A nanobody against a nuclear transport factor 2 family protein

Our starting design is a nanobody modelled against a nuclear transport factor 2 family protein from Nocardiopsaceae.

Target: MTVEKEAGPRLDVDTLRHAVEDRDSEAMLSLFTEDAEYELINRNAPPGSPHALHGREEIGAAVRDVFSRDMTHELVSVVIEEDHAAYEELCTYPDGSRVLAIAMLDLTDGRIASCRTIEAWDE

Starting nanobody: QVQLQESGGGLVQAGGSLRLSCAASGNVRSNMVYGWYRQAPGKERELVASISSGGRTKYADSVKGRFTISRDNAKNTVYLQMNSLKPEDTAVYYCAAQRGGLFVIFRTDTKYYDYWGQGTQVTVSS

Predicted structure:
């Protein structure tokens, strides 16, 4: 009798790509734990005063706002480990202006328990 | 750069209405977040209302229910509809703008706004 060690579930990259590239807010939210923590760092939310969202309700409101905009989203790259992941997203407005975001993720059972995102945009 | 020009200020009786406009020109981009600030004599400039690129809004408690911010992206113009005006609304009103990322952050500190208009006077008589 062979006892097999199963790896824990990993981030569902196929769902992530669909959610990002098709702007599917419900698919995106399905990747988060219910009590997930989200932290945003950018020019308007520097490391000394970051912007935080708590739980799926607040994260959902923010995601729905972003995905409602007339933008294209590309999942540029993804790095996956058992308890961590990172992904890079490039978002483009119709006027060609861009936002680049990189997210660092801590996972619980393959779902995002905490997320820290850094953004930069065209001036 | 981005230039902002306010218009629509003036003298109005208490209880009246005014509509302010802010025309943006220059290197205007889709990720612009706009705000209206006001400054009464001897007071600090304070946020009145702001509006994101996606249309989300935030209002100061003192103006909720009376003021409405809106934007017309085709005309690069932001509006502030001011109803039920009170003498304490008397101030110079400034249009301000910043660029933003994906998530909207409604900061009240003026240091987050890179572009400012020259202001338009609103005077509400009792």
């Amino acid at each position: 009798m062979t006892v097999e060690k199963e790896a824990g579930p990993r981030l569902d990259v196929d769902t992530l790509r669909h959610a990002v590239e098709d702007r599917d807010s419900e698919a995106m939210l399905s990747l988060f734990t219910e009590d997930a923590e989200y932290e945003l760092i950018n020019r308007n939310a520097p490391p000394g005063s970051p912007h935080a969202l708590h739980g799926r309700e607040e994260i959902g409101a923010a995601v729905r706002d972003v995905f409602s905009r007339d933008m294209t989203h590309e999942l540029v790259s993804v790095v996956i480990e058992e308890d961590h992941a990172a992904y890079e997203e490039l978002c483009t407005y119709p006027d060609g202006s861009r936002v680049l975001a990189i997210a660092m993720l801590d996972l619980t059972d393959g779902r995002i328990a905490s997320c820290r995102t850094i953004e930069a945009w065209d001036e | 750069q981005v230039q902002l020009q306010e218009s629509g200020g003036g003298l109005v009786q208490a209880g009246g209405s005014l509509r302010l406009s802010c025309a943006a020109s220059g290197n205007v981009r889709s990720n612009m977040v706009y705000g209206w600030y006001r400054q009464a004599p001897g007071k600090e400039r304070e946020l009145v209302a702001s509006i994101s690129s996606g249309g989300r809004t935030k209002y100061a408690d003192s103006v909720k229910g009376r003021f409405t911010i809106s934007r017309d992206n085709a005309k690069n113009t932001v509006y502030l509809q001011m109803n039920s005006l009170k003498p304490e609304d008397t101030a110079v009103y400034y249009c301000a703008a910043q660029r933003g990322g994906l998530f909207v952050i409604f900061r009240t500190d003026t240091k987050y706004y890179d572009y400012w208009g020259q202001g338009t006077q609103v005077t509400v008589s009792s």

Numbering runs sequentially along each chain, with no antibody scheme. The binder's CDR3 lies across the target's strands and reaches a helix and neighbouring loops. CDR1 meets the target around Y93 and D95, and CDR2 near D65 and Y93. All structures are computed, so every effect on binding is a prediction, not a measurement. Each variant makes one swap in the baseline, the best design so far.

In the binder's CDR1, V28 only grazes the target's D95. Does V28I disrupt association? No, predicted association is about the same. Isoleucine also just grazes D95, so its extra carbon apparently finds little to do.

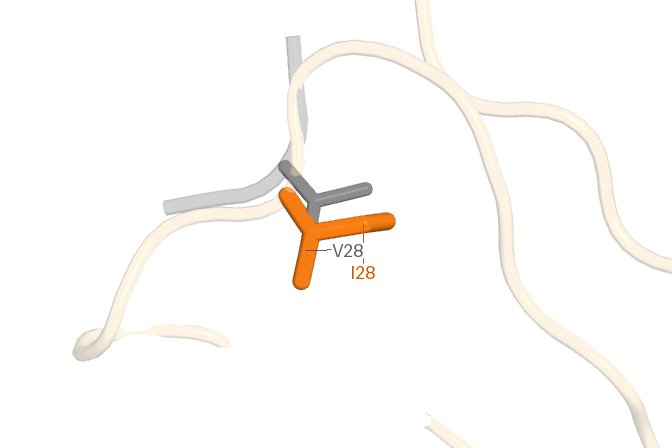
V28I, with the old side chain gray and the new one orange; target residues, blue in these close-ups, are too distant to appear here. The close-ups each come from a single predicted structure, whose polar contacts are dashed; the description keeps to bonds found in a majority of the models.

The binder's D114, in CDR3, forms a salt bridge with the target's R43. Can you tell me whether D114Q loses or gains affinity? Neither, as modelled. Glutamine only brushes R43, yet this baseline seems to tolerate losing the charge pair. We keep aspartate.

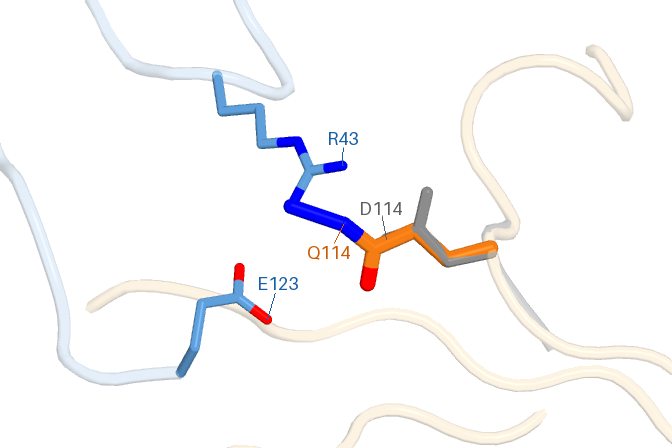
D114Q, with the target's R43 and E123.

L102, in CDR3, packs against the target's V66, M71, C91, V99 and E119, while its backbone hydrogen-bonds to R69 and E119. Is L102N worse at binding? No, it is predicted to be better, and becomes the baseline. Asparagine keeps the backbone bonds and the packing on V66, C91 and V99, and adds a hydrogen bond to the target's Y93. Elsewhere, the binder's Q98 gains packing on N44, while its S30 and S53 lose contacts. A compact amide probably suits this partly greasy site because it can satisfy the tyrosine's hydroxyl.

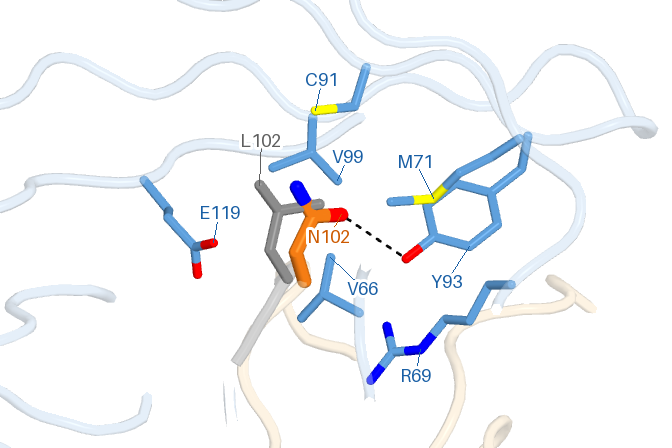
L102N, with target residues including V66, C91, Y93 and V99.

In this baseline, CDR2's R56 forms a salt bridge with D65 on the target's helix. Does R56L disrupt association? No, the prediction barely moves, and arginine stays. Leucine packs on D65, perhaps making up for the lost charge pair.

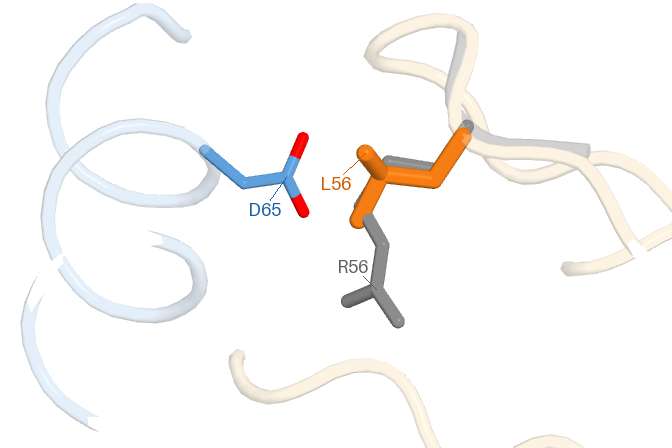
R56L, with the target's D65.

CDR3's F103 rests against the target's Y38, L40, L53, A62 and V66. Would you expect F103P to lose or gain affinity? It loses heavily in the prediction, and the binder cannot be placed with confidence. Proline probably fails to fill this hydrophobic patch, and may also distort the loop.

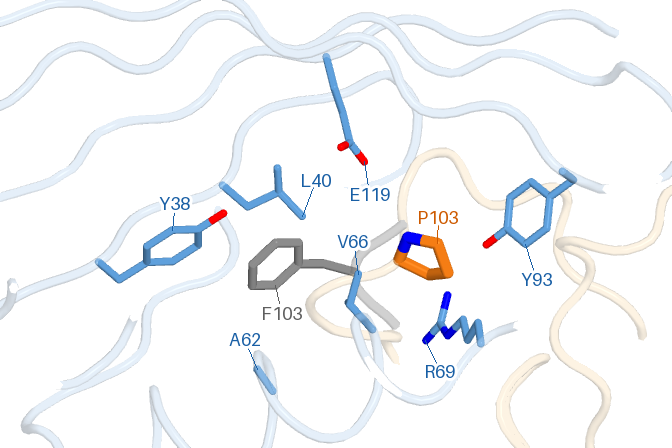
F103P, with target residues including Y38, L40, A62 and V66.

G54, in CDR2, makes only glancing contact with the target's D65 and R69. Is G54Q worse at binding? No, it is computed to be better, and joins N102 in the baseline. Glutamine packs on both residues, likely filling space that glycine leaves empty with a side chain comfortable among charges.

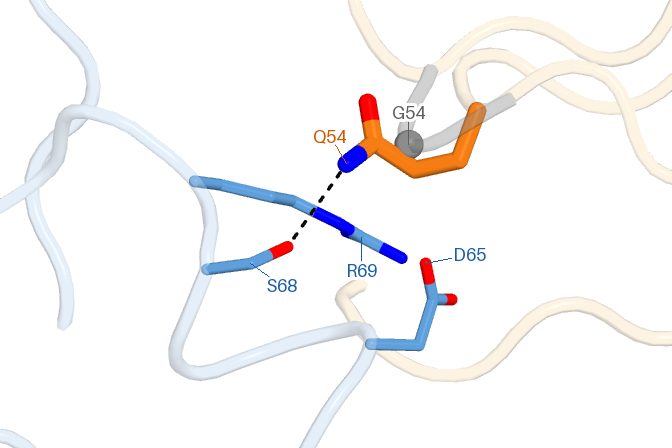
G54Q, with the target's D65, S68 and R69.

CDR3's G101 lightly touches the target's R69, Y93, V99, E119 and W121. Does G101Q disrupt association? Yes, predicted association suffers badly, and no reliable binding arrangement emerges. The loop may run too close to the target's strands to admit a side chain.

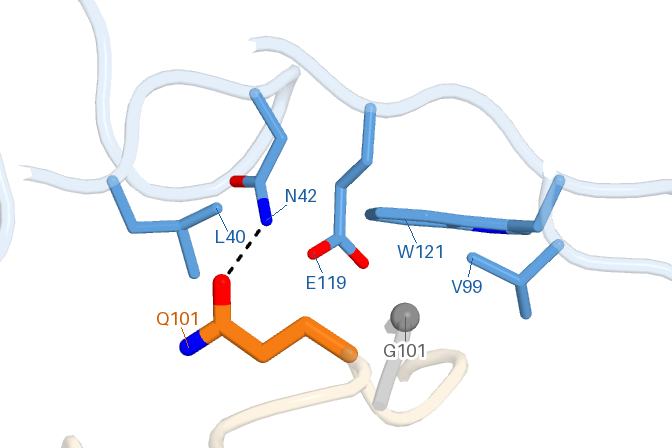
G101Q, with target residues including V99, E119 and W121.

Its neighbour G100 skims the target's N44 and W121. Which way does affinity go with G100A? Sharply down, by prediction. Alanine skims the same residues, and the binder's R99 gains packing on W121, but N102 loses its bond to Y93. The loop may need a backbone shape that only glycine adopts easily.

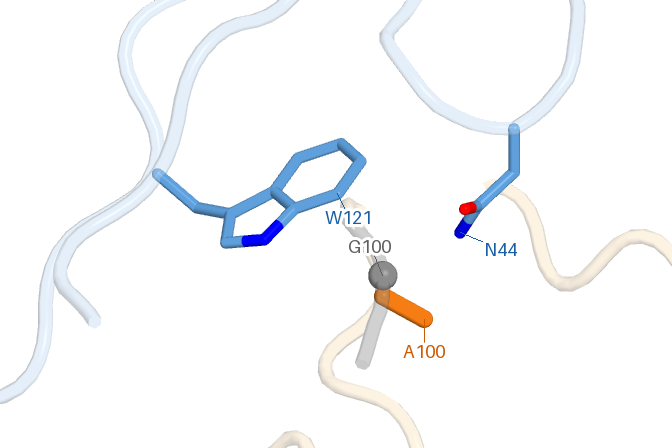
G100A, with the target's N44 and W121.

Return to D114 and its salt bridge with the target's R43. Is D114G worse at binding? Yes, far worse as modelled. Glycine makes no lasting target contact, and the binder's Q98 stops packing on N44. Since glutamine was tolerated earlier, charge is unlikely to be the whole explanation; a side chain here may also steady CDR3.

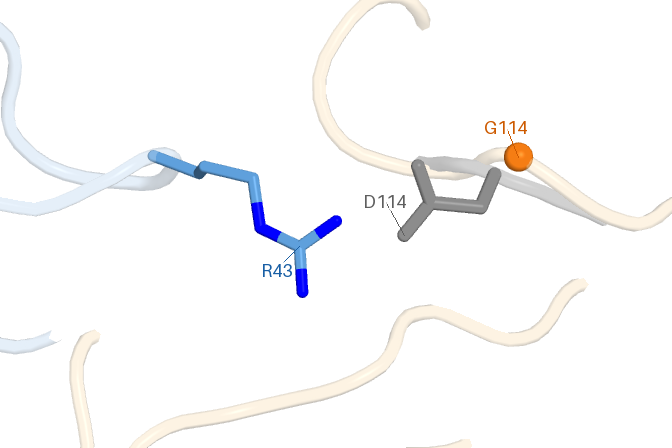
D114G, with the target's R43.

CDR3's R107 hydrogen-bonds to the backbone of the target's N44 and S49, and to the S49 side chain. Does R107K disrupt association? Yes, predicted association weakens. Lysine retains only the bond to N44, and the binder's R29 loses a salt bridge with D95. The charge is unchanged, so arginine's broad, branched hydrogen-bonding tip is probably what this loop favors.

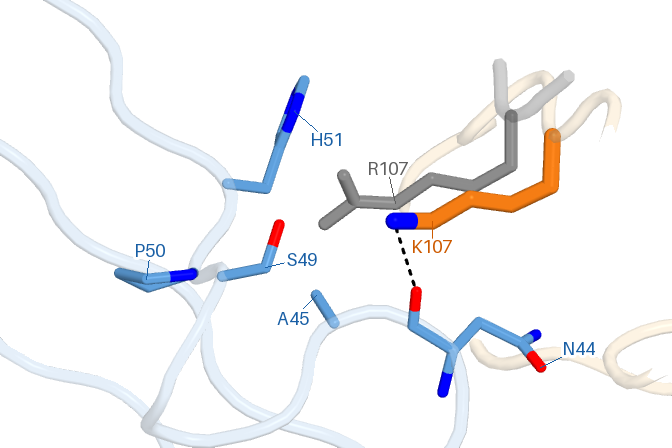
R107K, with target residues including N44 and S49.

The binder's Q54 packs on the target's D65 and R69. Can you say whether Q54W loses or gains affinity? Neither, by prediction, so glutamine stays. Tryptophan packs on R69 and Y93 instead. The binder's S30 regains contacts with Y93 and D95, while R29 loses its salt bridge to D95. This position seems to reward having a side chain while accepting quite different ones.

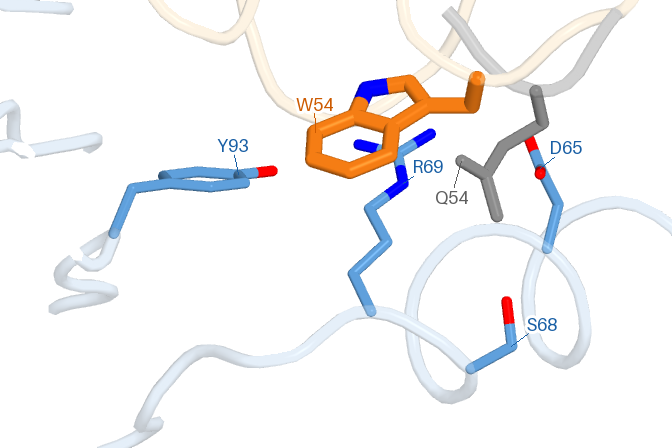
Q54W, with the target's D65, S68, R69 and Y93.

Consider again G100, which skims the target's N44 and W121. Is G100I worse at binding? Yes, it is predicted to be much worse. Isoleucine adds no real packing, while the binder's Q54 loses its packing on D65, and I105 on N44. As with alanine, a side chain here seems to unsettle contacts elsewhere.

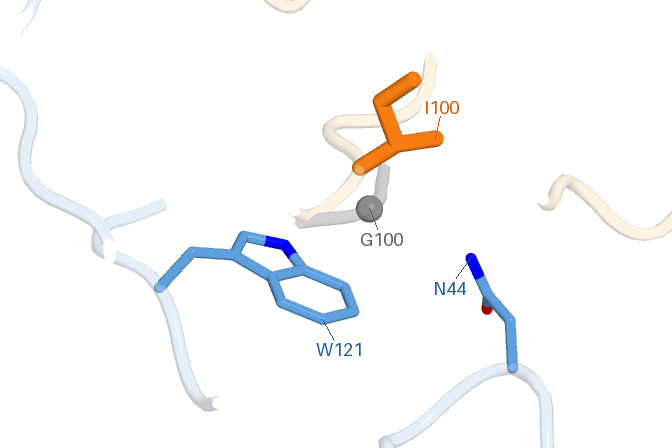
G100I, with the target's N44 and W121.

Next door, G101 lies lightly against the target near V99, E119 and W121. Does G101W disrupt association? Yes, severely in the prediction, which yields no trustworthy placement. An aromatic ring fares like the polar glutamine, suggesting a lack of room or backbone freedom.

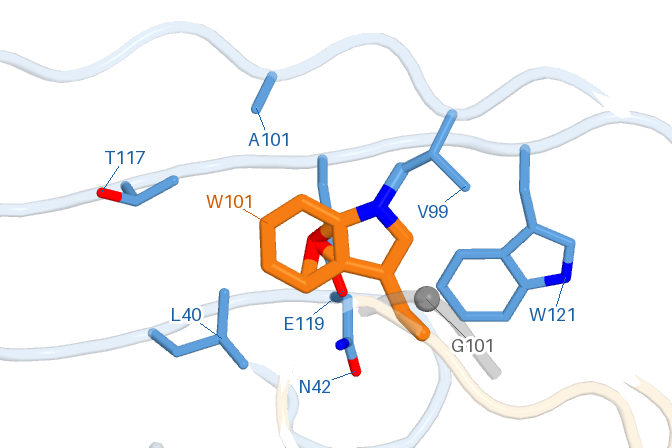
G101W, with target residues including L40, V99, E119 and W121.

CDR3's Y112 packs on the target's N44 and P46. Would Y112Q lose or gain affinity? It is expected to lose. Glutamine merely brushes R43 and N44. Other contacts reshuffle, with the binder's R99 gaining a backbone bond to W121 but losing its bond to N44 and salt bridge with E123. A flat ring probably sits against this proline-containing loop better than a flexible amide.

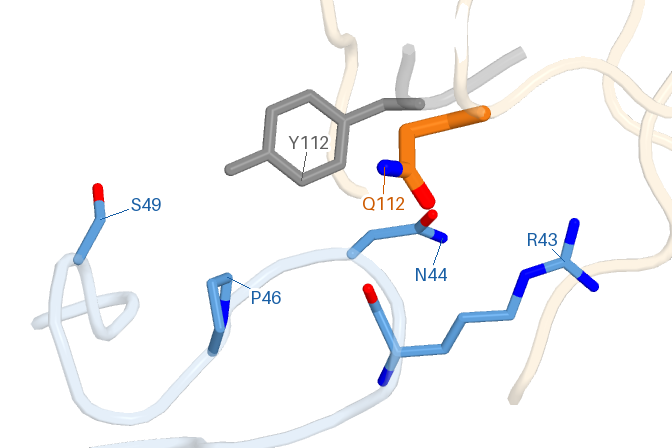
Y112Q, with the target's R43, N44, P46 and S49.

D114 still pairs with the target's R43, but the baseline now carries N102 and Q54. Is D114Q worse at binding in this setting? Yes, this time it is predicted to be worse. Glutamine packs on R43 without the salt bridge, and the binder's R29 trades its contacts with D95, S97 and E123 for packing on Y93. The contacts do not clearly explain why the baselines respond differently, but a swap's effect can evidently depend on the rest of the design.

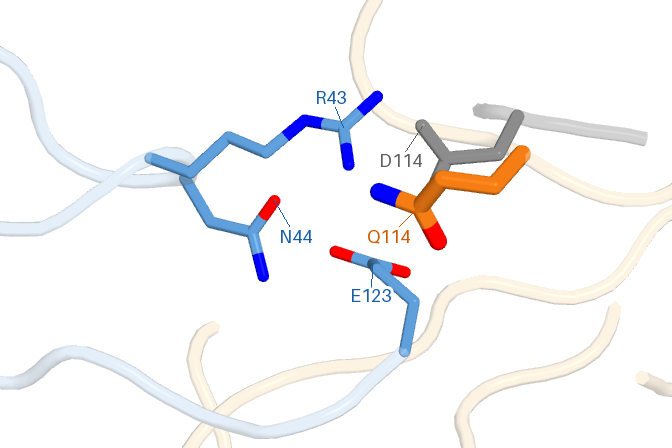
D114Q, with the target's R43, N44 and E123.

The binder's N102 packs on the target's V66, C91 and V99, bonds to Y93, and holds R69 and E119 through its backbone. Does N102K disrupt association? Yes, the modelled loss is large. Lysine reaches M71 and forms a salt bridge with E89, but gives up V99 and the bonds to Y93 and E119. A long, charged side chain probably fits poorly where the shorter, neutral leucine and asparagine both sit.

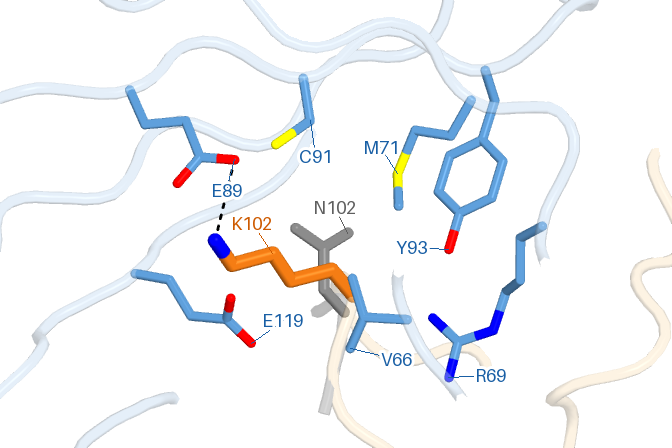
N102K, with target residues including E89, C91, Y93 and E119.

Y112, recall, lies against the target's N44 and P46. What does Y112D do to affinity? Predicted affinity falls steeply. Aspartate only grazes N44. Like glutamine, it loses the ring's packing, and being shorter and charged may add to the cost.

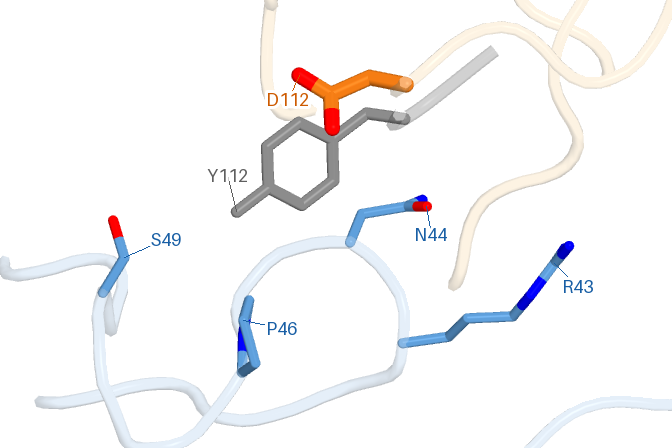
Y112D, with the target's R43, N44, P46 and S49.

The best design overall carries L102N and G54Q. It is predicted to bind far better than the start, with a confidently modelled interface.

Final nanobody: QVQLQESGGGLVQAGGSLRLSCAASGNVRSNMVYGWYRQAPGKERELVASISSQGRTKYADSVKGRFTISRDNAKNTVYLQMNSLKPEDTAVYYCAAQRGGNFVIFRTDTKYYDYWGQGTQVTVSS

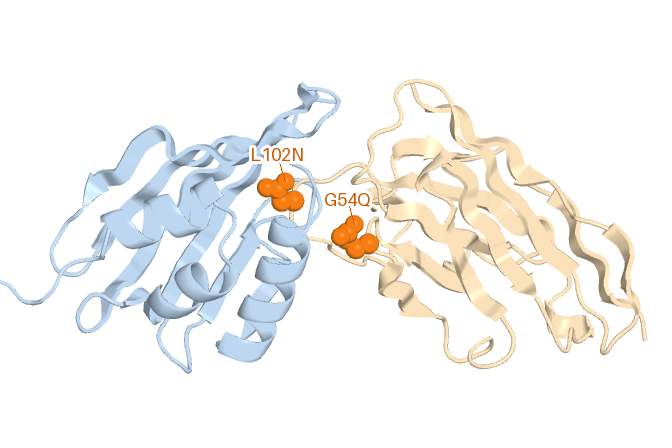
The final complex, with the target pale blue, the binder pale orange and the changed side chains as orange spheres.

So what does this target want? The predictions favor an interface carried by the binder's CDR3: glycines at 100 and 101, a compact, neutral hydrogen-bonding residue at 102 beside the target's Y93, and phenylalanine at 103 against Y38, L40 and A62. Along the target's loop from R43 to S49, they favor arginine at binder position 107, an aromatic ring at 112 and aspartate at 114. In CDR2, glutamine or tryptophan at 54 is preferred to glycine, while positions 28 and 56 tolerate the swaps tried. The binder's R29, N31, R99 and I105 also make contacts, but their importance is untested.

The predictions argue against side chains at 100 or 101, lysine at 102 or 107, proline at 103, replacing the ring at 112 with a polar or acidic group, and glycine or, in the improved design, glutamine at 114.